Interviewer: What is the target, and where does the binder sit?

Designer: It is an HTH cro/C1-type domain-containing protein from Pseudomonadota. The binder, an antibody Fv, covers a mostly helical site with a hydrophobic patch bordered by polar side chains. All structures and binding effects here are computed predictions rather than laboratory measurements.

Interviewer: The target sequence is: MSSHQALVTPSQLGLILQATRKTHSLSQAALAKRIGLSQSRVSQLEQHAEELSVGQLLAWCAALDLQLAIGTRDGSADAQRFTEW

The starting design is: VH: EVQLVQSGAEVKKPGASVKVSCKASGYTSNIYTMHWVRQAPGQGLEWIGGILLFIGLTKYRQKFQGRVTMTADTSTSTVYMELSSLRSEDTAVYYCARVQFYKTSRGNALVIDVWGQGTLVTVSS VL: DVQVTQSPSSLSASVGDRVTITCRSSQSLLDDNGKNDLSWYLHKPGKAPQLLIYEASNRASGVPDRFSGSGSGTDFTLTISSLQPEDFATYYCMQDRYMPYTFGQGTKVEIK

This is the structural model for those sequences.
């Protein structure tokens, strides 16, 4: 089942990125190489995702095969764009 | 406080399938991974696989690849594990277990901490 | 797969004894942040496993002070400083640095 979930806080984003990286069996160093950051910066950003630039977030998502979506909070518009929920 | 409640015991014949449910209550976040672990009689604990609930990403131990499917229903906070082509050696207690996170000075610790009560699956001819 | 081997497979002890259980990993469990991705669990028949120690040395919430973990890299130890009646159980270490996650074979702690 493919679905999109609303992000509420930067802390949630950081945990999602960390859990997704771990599920792919990637070290922080390996991810860092893929997206052009240092290992220590990856570690910092997993804990403080509010510090991510949009460019970094998009690169990170691409490396983890994640997709970002923007939709209205109106349920009818979101249903048309995301196909379910 | 998160609690995990699993479906009841199952008795199956070889070749059948079983689907075990695991419903989370108390904590509504679906960001973390739910894992499945089993214990056959007289044996130790064996990790089967996990599902990251937020995005439905799964990872399975190779020996179960092709026989196990994990799914999640975020609207009911329920995760399912389906095991097909059952054999007598699949007789075991099956546990779901959820990651809890702990903030530390060196980063987040994502640790399997909250466990369901277990579901006995018996495969006999 | 990362193999995790516990020693001993079983032991007999009396209430009040100091008990040590070791866990060896076929690969280093030290992550990029200097944390060891090894946990210890207590398991009694008919009950769910209970987390005792995470990241090799951190006690989980509500776990008594008599439980402690140590070690780094490939060699780890769980110590029970003064065994209590409720501590007779099977203990497992588990590594979660590499998927698939793997458990040690277990150490059964029995009344002498």
């Amino acid at each position: 089942m493919s679905s999109h979930q609303a992000l509420v806080t930067p802390s949630q984003l950081g945990l999602i990125l960390q859990a997704t990286r771990k599920t792919h069996s990637l070290s922080q160093a390996a991810l860092a190489k893929r997206i052009g950051l240092s290992q220590s910066r990856v570690s910092q950003l997993e804990q403080h995702a509010e510090e991510l630039s949009v460019g970094q977030l998009l690169a990170w998502c691409a490396a983890l095969d994640l997709q970002l979506a923007i939709g209205t909070r109106d349920g009818s518009a979101d249903a048309q764009r995301f196909t379910e929920w | 406080e998160v609690q995990l409640v699993q479906s009841g015991a199952e008795v199956k014949k070889p070749g059948a399938s079983v689907k075990v449910s695991c419903k989370a209550s108390g904590y509504t976040s679906n960001i973390y991974t739910m894992h499945w672990v089993r214990q056959a009689p007289g044996q130790g604990l064996e990790w089967i696989g996990g599902i990251l609930l937020f995005i439905g990403l799964t990872k399975y131990r190779q020996k179960f690849q092709g026989r196990v499917t994990m799914t999640a229903d975020t609207s009911t906070s329920t995760v399912y594990m389906e095991l097909s082509s059952l054999r007598s050696e699949d007789t075991a207690v099956y546990y779901c277990a959820r990651v809890q996170f702990y903030k530390t000075s060196r980063g987040n610790a994502l640790v399997i901490d909250v466990w369901g009560q277990g579901t006995l699956v018996t495969v006999s001819s | 797969d990362v193999q995790v081997t516990q020693s001993p497979s079983s032991l007999s002890a009396s209430v009040g004894d100091r008990v040590t259980i070791t866990c060896r990993s076929s690969q280093s469990l030290l992550d990029d942040n200097g944390k060891n991705d090894l946990s210890w669990y207590l398991h009694k028949p008919g009950k769910a496993p209970q987390l005792l120690i995470y990241e090799a040395s951190n006690r989980a919430s509500g776990v008594p002070d008599r439980f402690s973990g140590s070690g780094s890299g490939t060699d780890f130890t769980l110590t029970i400083s003064s065994l209590q009646p409720e501590d007779f159980a099977t203990y497992y270490c588990m590594q979660d640095r590499y998927m698939p996650y793997t458990f040690g074979q277990g150490t059964k702690v029995e009344i002498k």

How are residues named?

Designer: Numbering is sequential along each chain. Binder residues carry VH or VL; the rest are the target's. Each mutation is made on the baseline, the best design so far, and judged against it.

Interviewer: Is this binder improved by VL D37E?

Designer: It appears so, in the prediction. The aspartate in CDR-L1 only grazes target K22, whereas glutamate, one carbon longer, forms a salt bridge with it. That reach probably explains the gain, although VH Y32 loses its packing on L15. This becomes the baseline.

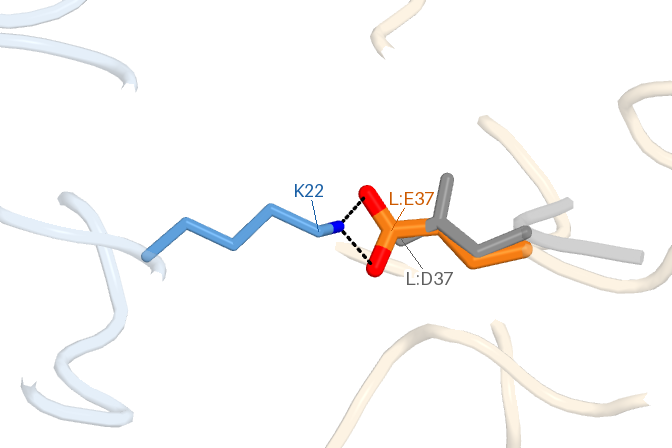
VL D37E beside target K22, with the old side chain gray, the new one orange and target residues blue. Throughout, dashed lines are the polar contacts of just the one model drawn; the discussion ignores those that don't recur across predictions.

Interviewer: What's the effect of VH I55Y on binding?

Designer: Negative, and the predicted drop is large. The CDR-H2 isoleucine rests against target L66. With tyrosine, no reliable pose emerges, so a poor fit for its hydroxyl-bearing ring is only a guess.

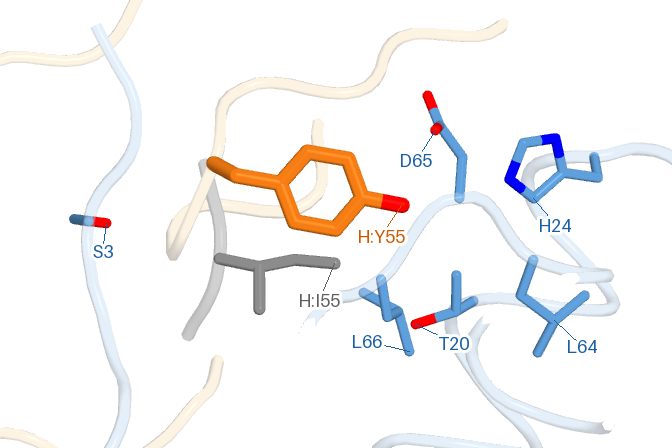
VH I55Y near target T20, H24 and L66.

Interviewer: After VH N30G, does the binder bind more or less avidly?

Designer: Less avidly, the model suggests. Glycine gives up a light CDR-H1 touch on target Q5, and VH F54 comes off L7. Added flexibility may unsettle the neighboring loops.

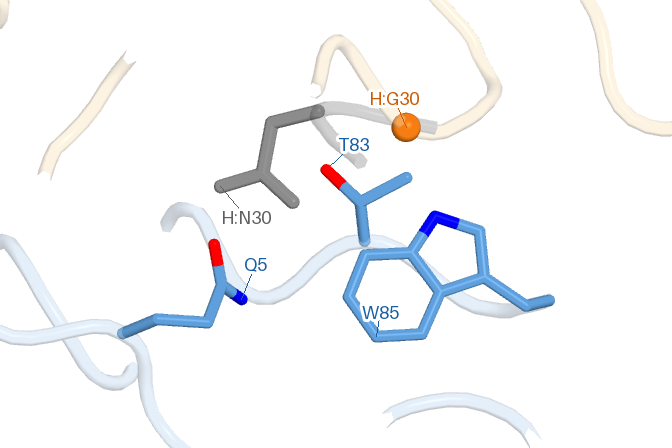
VH N30G near target Q5, T83 and W85.

Interviewer: Does VH I55F reduce affinity?

Designer: No, predicted affinity seems steady. Phenylalanine keeps target L66 and adds I16, but the pose moves: VH K59 gains T23 and S25, while VH N108 loses hydrogen bonding to Q18. These may cancel, and isoleucine stays. Since a ring is tolerated, tyrosine's trouble is probably its hydroxyl.

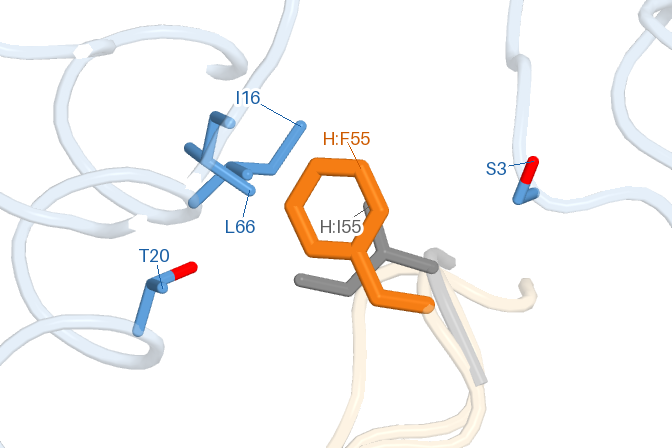
VH I55F near target I16, T20 and L66.

Interviewer: Is the binder improved by VH T28S?

Designer: It appears not; computed binding is unchanged. Neither residue at this CDR-H1 position holds a lasting contact with the target.

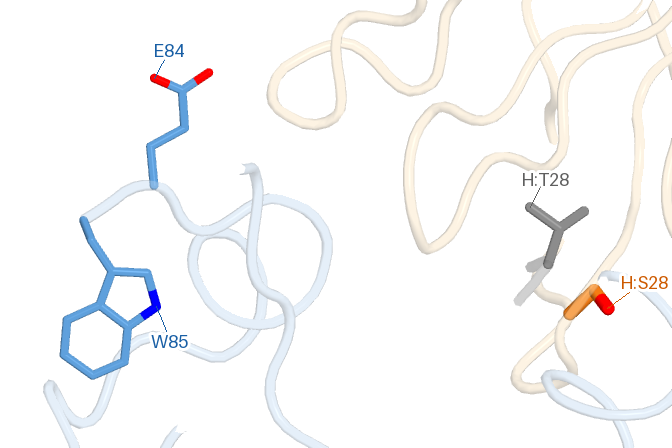
VH T28S near target E84 and W85.

Interviewer: What does VH L53R do to binding?

Designer: Negative, by prediction. Neither side chain steadily engages the target, yet the binder shifts, and VH N108 trades hydrogen bonding with Q18 for Q47. Leucine may help shape CDR-H2 in a way charged arginine cannot.

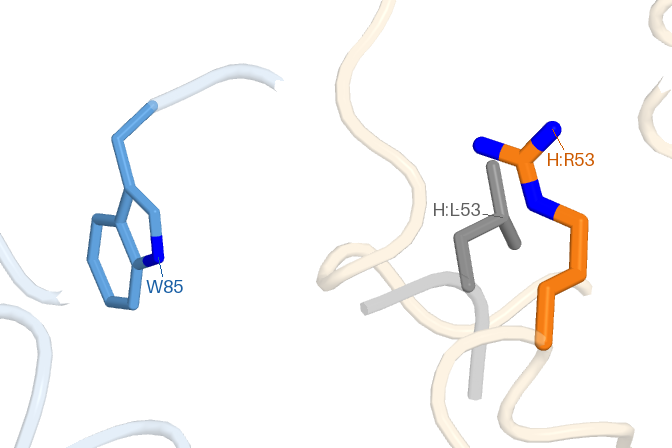
VH L53R near target W85.

Interviewer: After VH L52I, is the target bound more or less avidly?

Designer: More avidly, it is predicted. Both isomers pack from CDR-H2 against target A19 and T20, but beta-branching may seat the loop better. VH Y32 regains L15, VH I55 reaches I16, and the VH T104 backbone bonds to Q47, though some packing is lost, including VH L57 on H24. The mutation is carried forward.

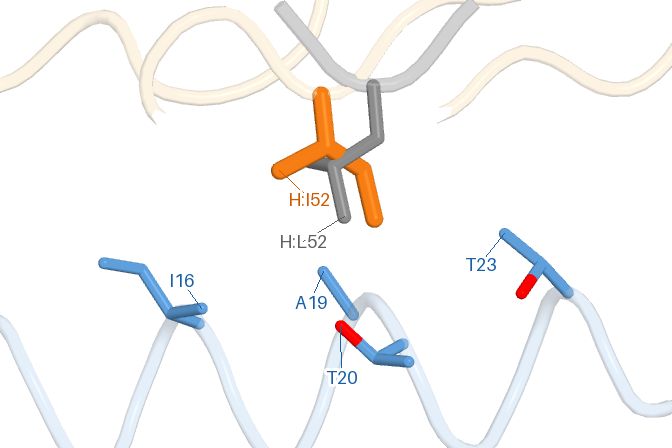
VH L52I near target I16, A19, T20 and T23.

Interviewer: Does VH T33V reduce affinity?

Designer: No, modelled affinity increases. Both CDR-H1 residues merely brush target A19, so contacts don't explain it. Swapping a hydroxyl for a methyl plausibly suits that nonpolar neighbor. Valine joins the baseline.

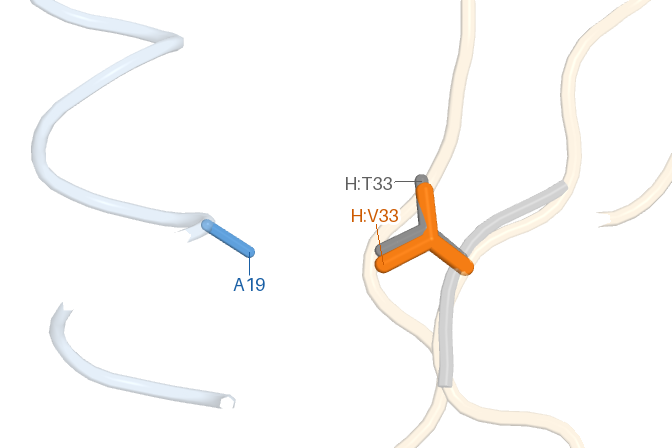
VH T33V beside target A19.

Interviewer: Does VH G107S improve the binder?

Designer: Apparently not; the prediction hardly moves. Glycine in CDR-H3 skims target S43 and Q47. Serine makes a backbone hydrogen bond to Q47, and VH R106 bonds to S43, but VL D32 loses packing on Q28. The new bonds may simply replace bonds to water.

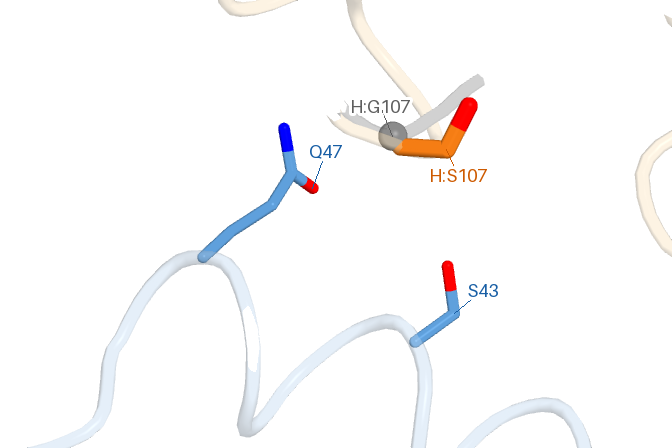
VH G107S near target S43 and Q47.

Interviewer: What's the effect of VL K35N?

Designer: Negative, as computed. This CDR-L1 position has no stable target contact either way, so the cause looks indirect. VH F101 and VH L110 gain packing, but hydrogen bonds from VH T104 to Q47 and VH N108 to Q18 disappear.

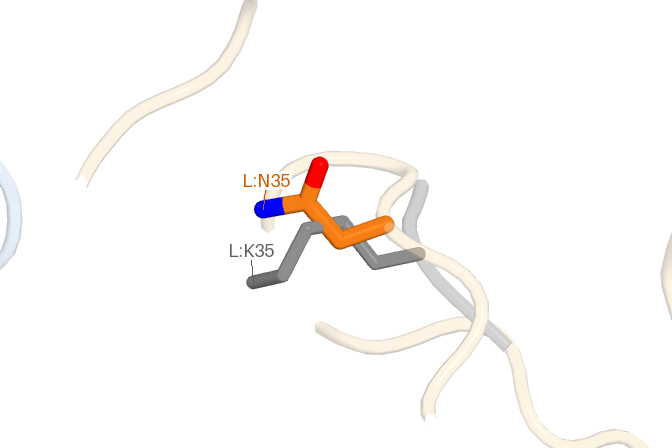
VL K35N, with no target residue close enough to draw.

Interviewer: With VL D32M, does it bind more or less avidly?

Designer: Far less avidly, the model indicates. The CDR-L1 aspartate hydrogen-bonds to the backbone of target Q28 and A29 and lies against Q28 and Q39. Methionine keeps only Q39. The binder repositions, and VH F54 leaves A6, L7 and I16, although VH Y32 finds new contacts. The carboxylate probably anchors the pose by accepting bonds from backbone amides.

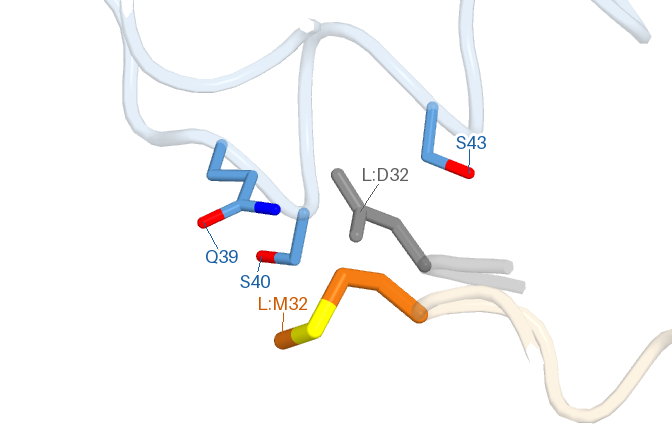
VL D32M near target Q39, S40 and S43, with the old binder laid onto the new pose.

Interviewer: Does VH K103Y lower affinity?

Designer: No, it is expected to hold steady. Lysine in CDR-H3 grazes target S11 and Q47; tyrosine also grazes L15, and VH N108 gains a bond to Q47. The position seems too peripheral to reward a ring.

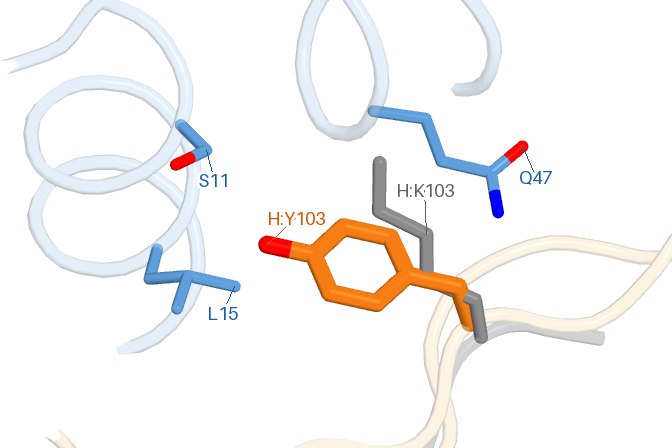
VH K103Y near target S11, L15 and Q47.

Interviewer: Is the design improved by VH I52Y?

Designer: It appears not; predicted binding worsens. Tyrosine leaves target A19 and T20 for T23, and the pose changes, taking VH Y32 from Q12 and L15 to W85. The ring is probably too bulky for the space isoleucine fills.

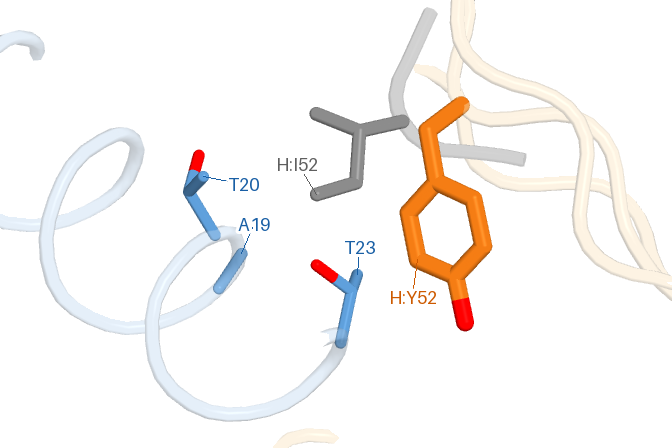
VH I52Y near target A19, T20 and T23.

Interviewer: What's the effect of VL E37D?

Designer: Neutral, in the model. Returning to aspartate reduces the salt bridge with target K22 to a faint touch. Glutamate's earlier advantage doesn't show on this baseline, and the contacts don't say why. With nothing gained, glutamate stays.

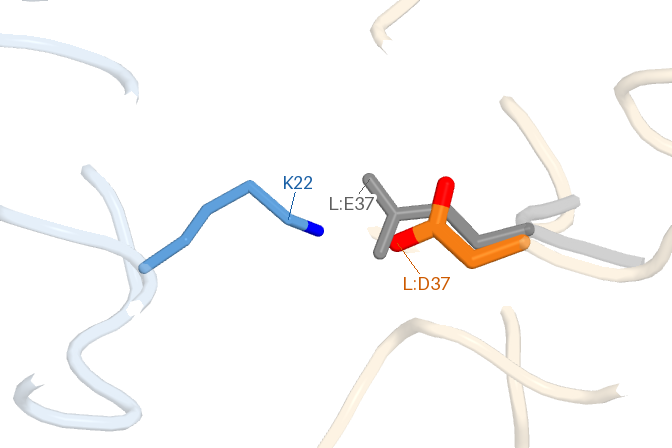
VL E37D beside target K22.

Interviewer: After VL E37I, does it bind more or less avidly?

Designer: Apparently neither; computed binding looks unchanged. Isoleucine scarcely reaches target K22 and cannot form the salt bridge. VL Y101 now packs against that lysine, while VH N108 loses its backbone bond to Q18. The charge pair again seems dispensable here.

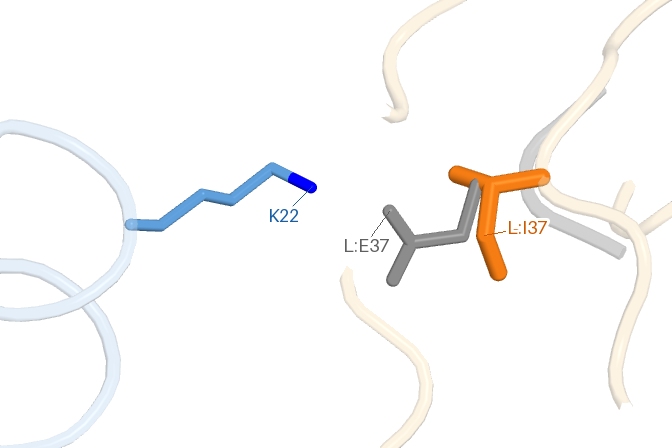
VL E37I beside target K22.

Interviewer: Does VL D96S reduce affinity?

Designer: No, predicted affinity stays level. This CDR-L3 residue bonds to target K22 through its backbone, which serine preserves, probably explaining the tolerance. VH N108 adds a bond to Q47 without evident benefit.

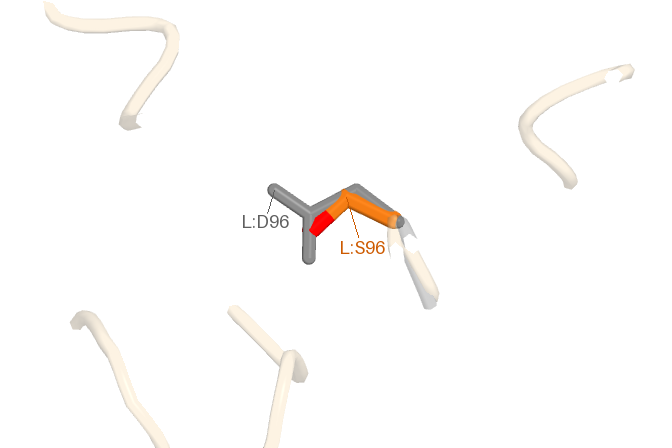
VL D96S, with no target residue close enough to draw.

Interviewer: Is the binder improved by VH Y32F?

Designer: It appears not; modelled binding is about the same. Either ring in CDR-H1 lies against target Q12 and L15, suggesting the hydroxyl contributes little.

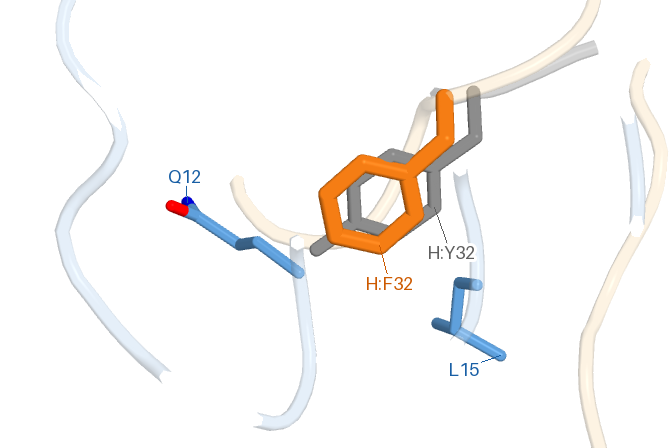
VH Y32F near target Q12 and L15.

Interviewer: Which design ranks best overall?

Designer: The one combining VL D37E, VH L52I and VH T33V, predicted to bind far better than the start, with a confidently modelled interface.

Its sequence is: VH: EVQLVQSGAEVKKPGASVKVSCKASGYTSNIYVMHWVRQAPGQGLEWIGGIILFIGLTKYRQKFQGRVTMTADTSTSTVYMELSSLRSEDTAVYYCARVQFYKTSRGNALVIDVWGQGTLVTVSS VL: DVQVTQSPSSLSASVGDRVTITCRSSQSLLDDNGKNELSWYLHKPGKAPQLLIYEASNRASGVPDRFSGSGSGTDFTLTISSLQPEDFATYYCMQDRYMPYTFGQGTKVEIK

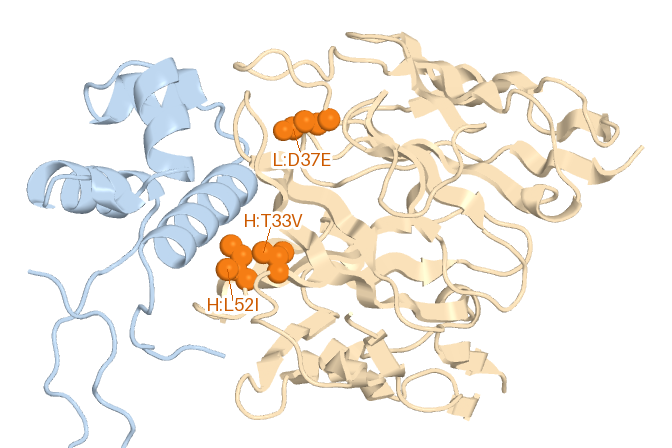
The final complex, target pale blue and binder pale orange, with side chains that differ from the start as orange spheres.

Interviewer: What does this target want from a binder?

Designer: The predictions favor closely fitted hydrophobic side chains over target L15, I16, A19 and T20: isoleucine at VH 52, valine at VH 33, an aromatic ring at VH 32, and isoleucine or phenylalanine at VH 55. VH F54, VH L57, VH F101 and VH L110 extend that packing, though no mutation tests them.

On the polar side, they favor aspartate at VL 32 against the backbone of Q28 and A29. VL N33 and VH N108, also untested, supply hydrogen bonds around Q39 and Q18 respectively. Glutamate at VL 37 suits K22, but its benefit depends on the background.

They disfavor tyrosine at VH 52 or VH 55 and methionine at VL 32. They also favor keeping VH N30, VH L53 and VL K35: a residue with little direct contact is not necessarily free to change.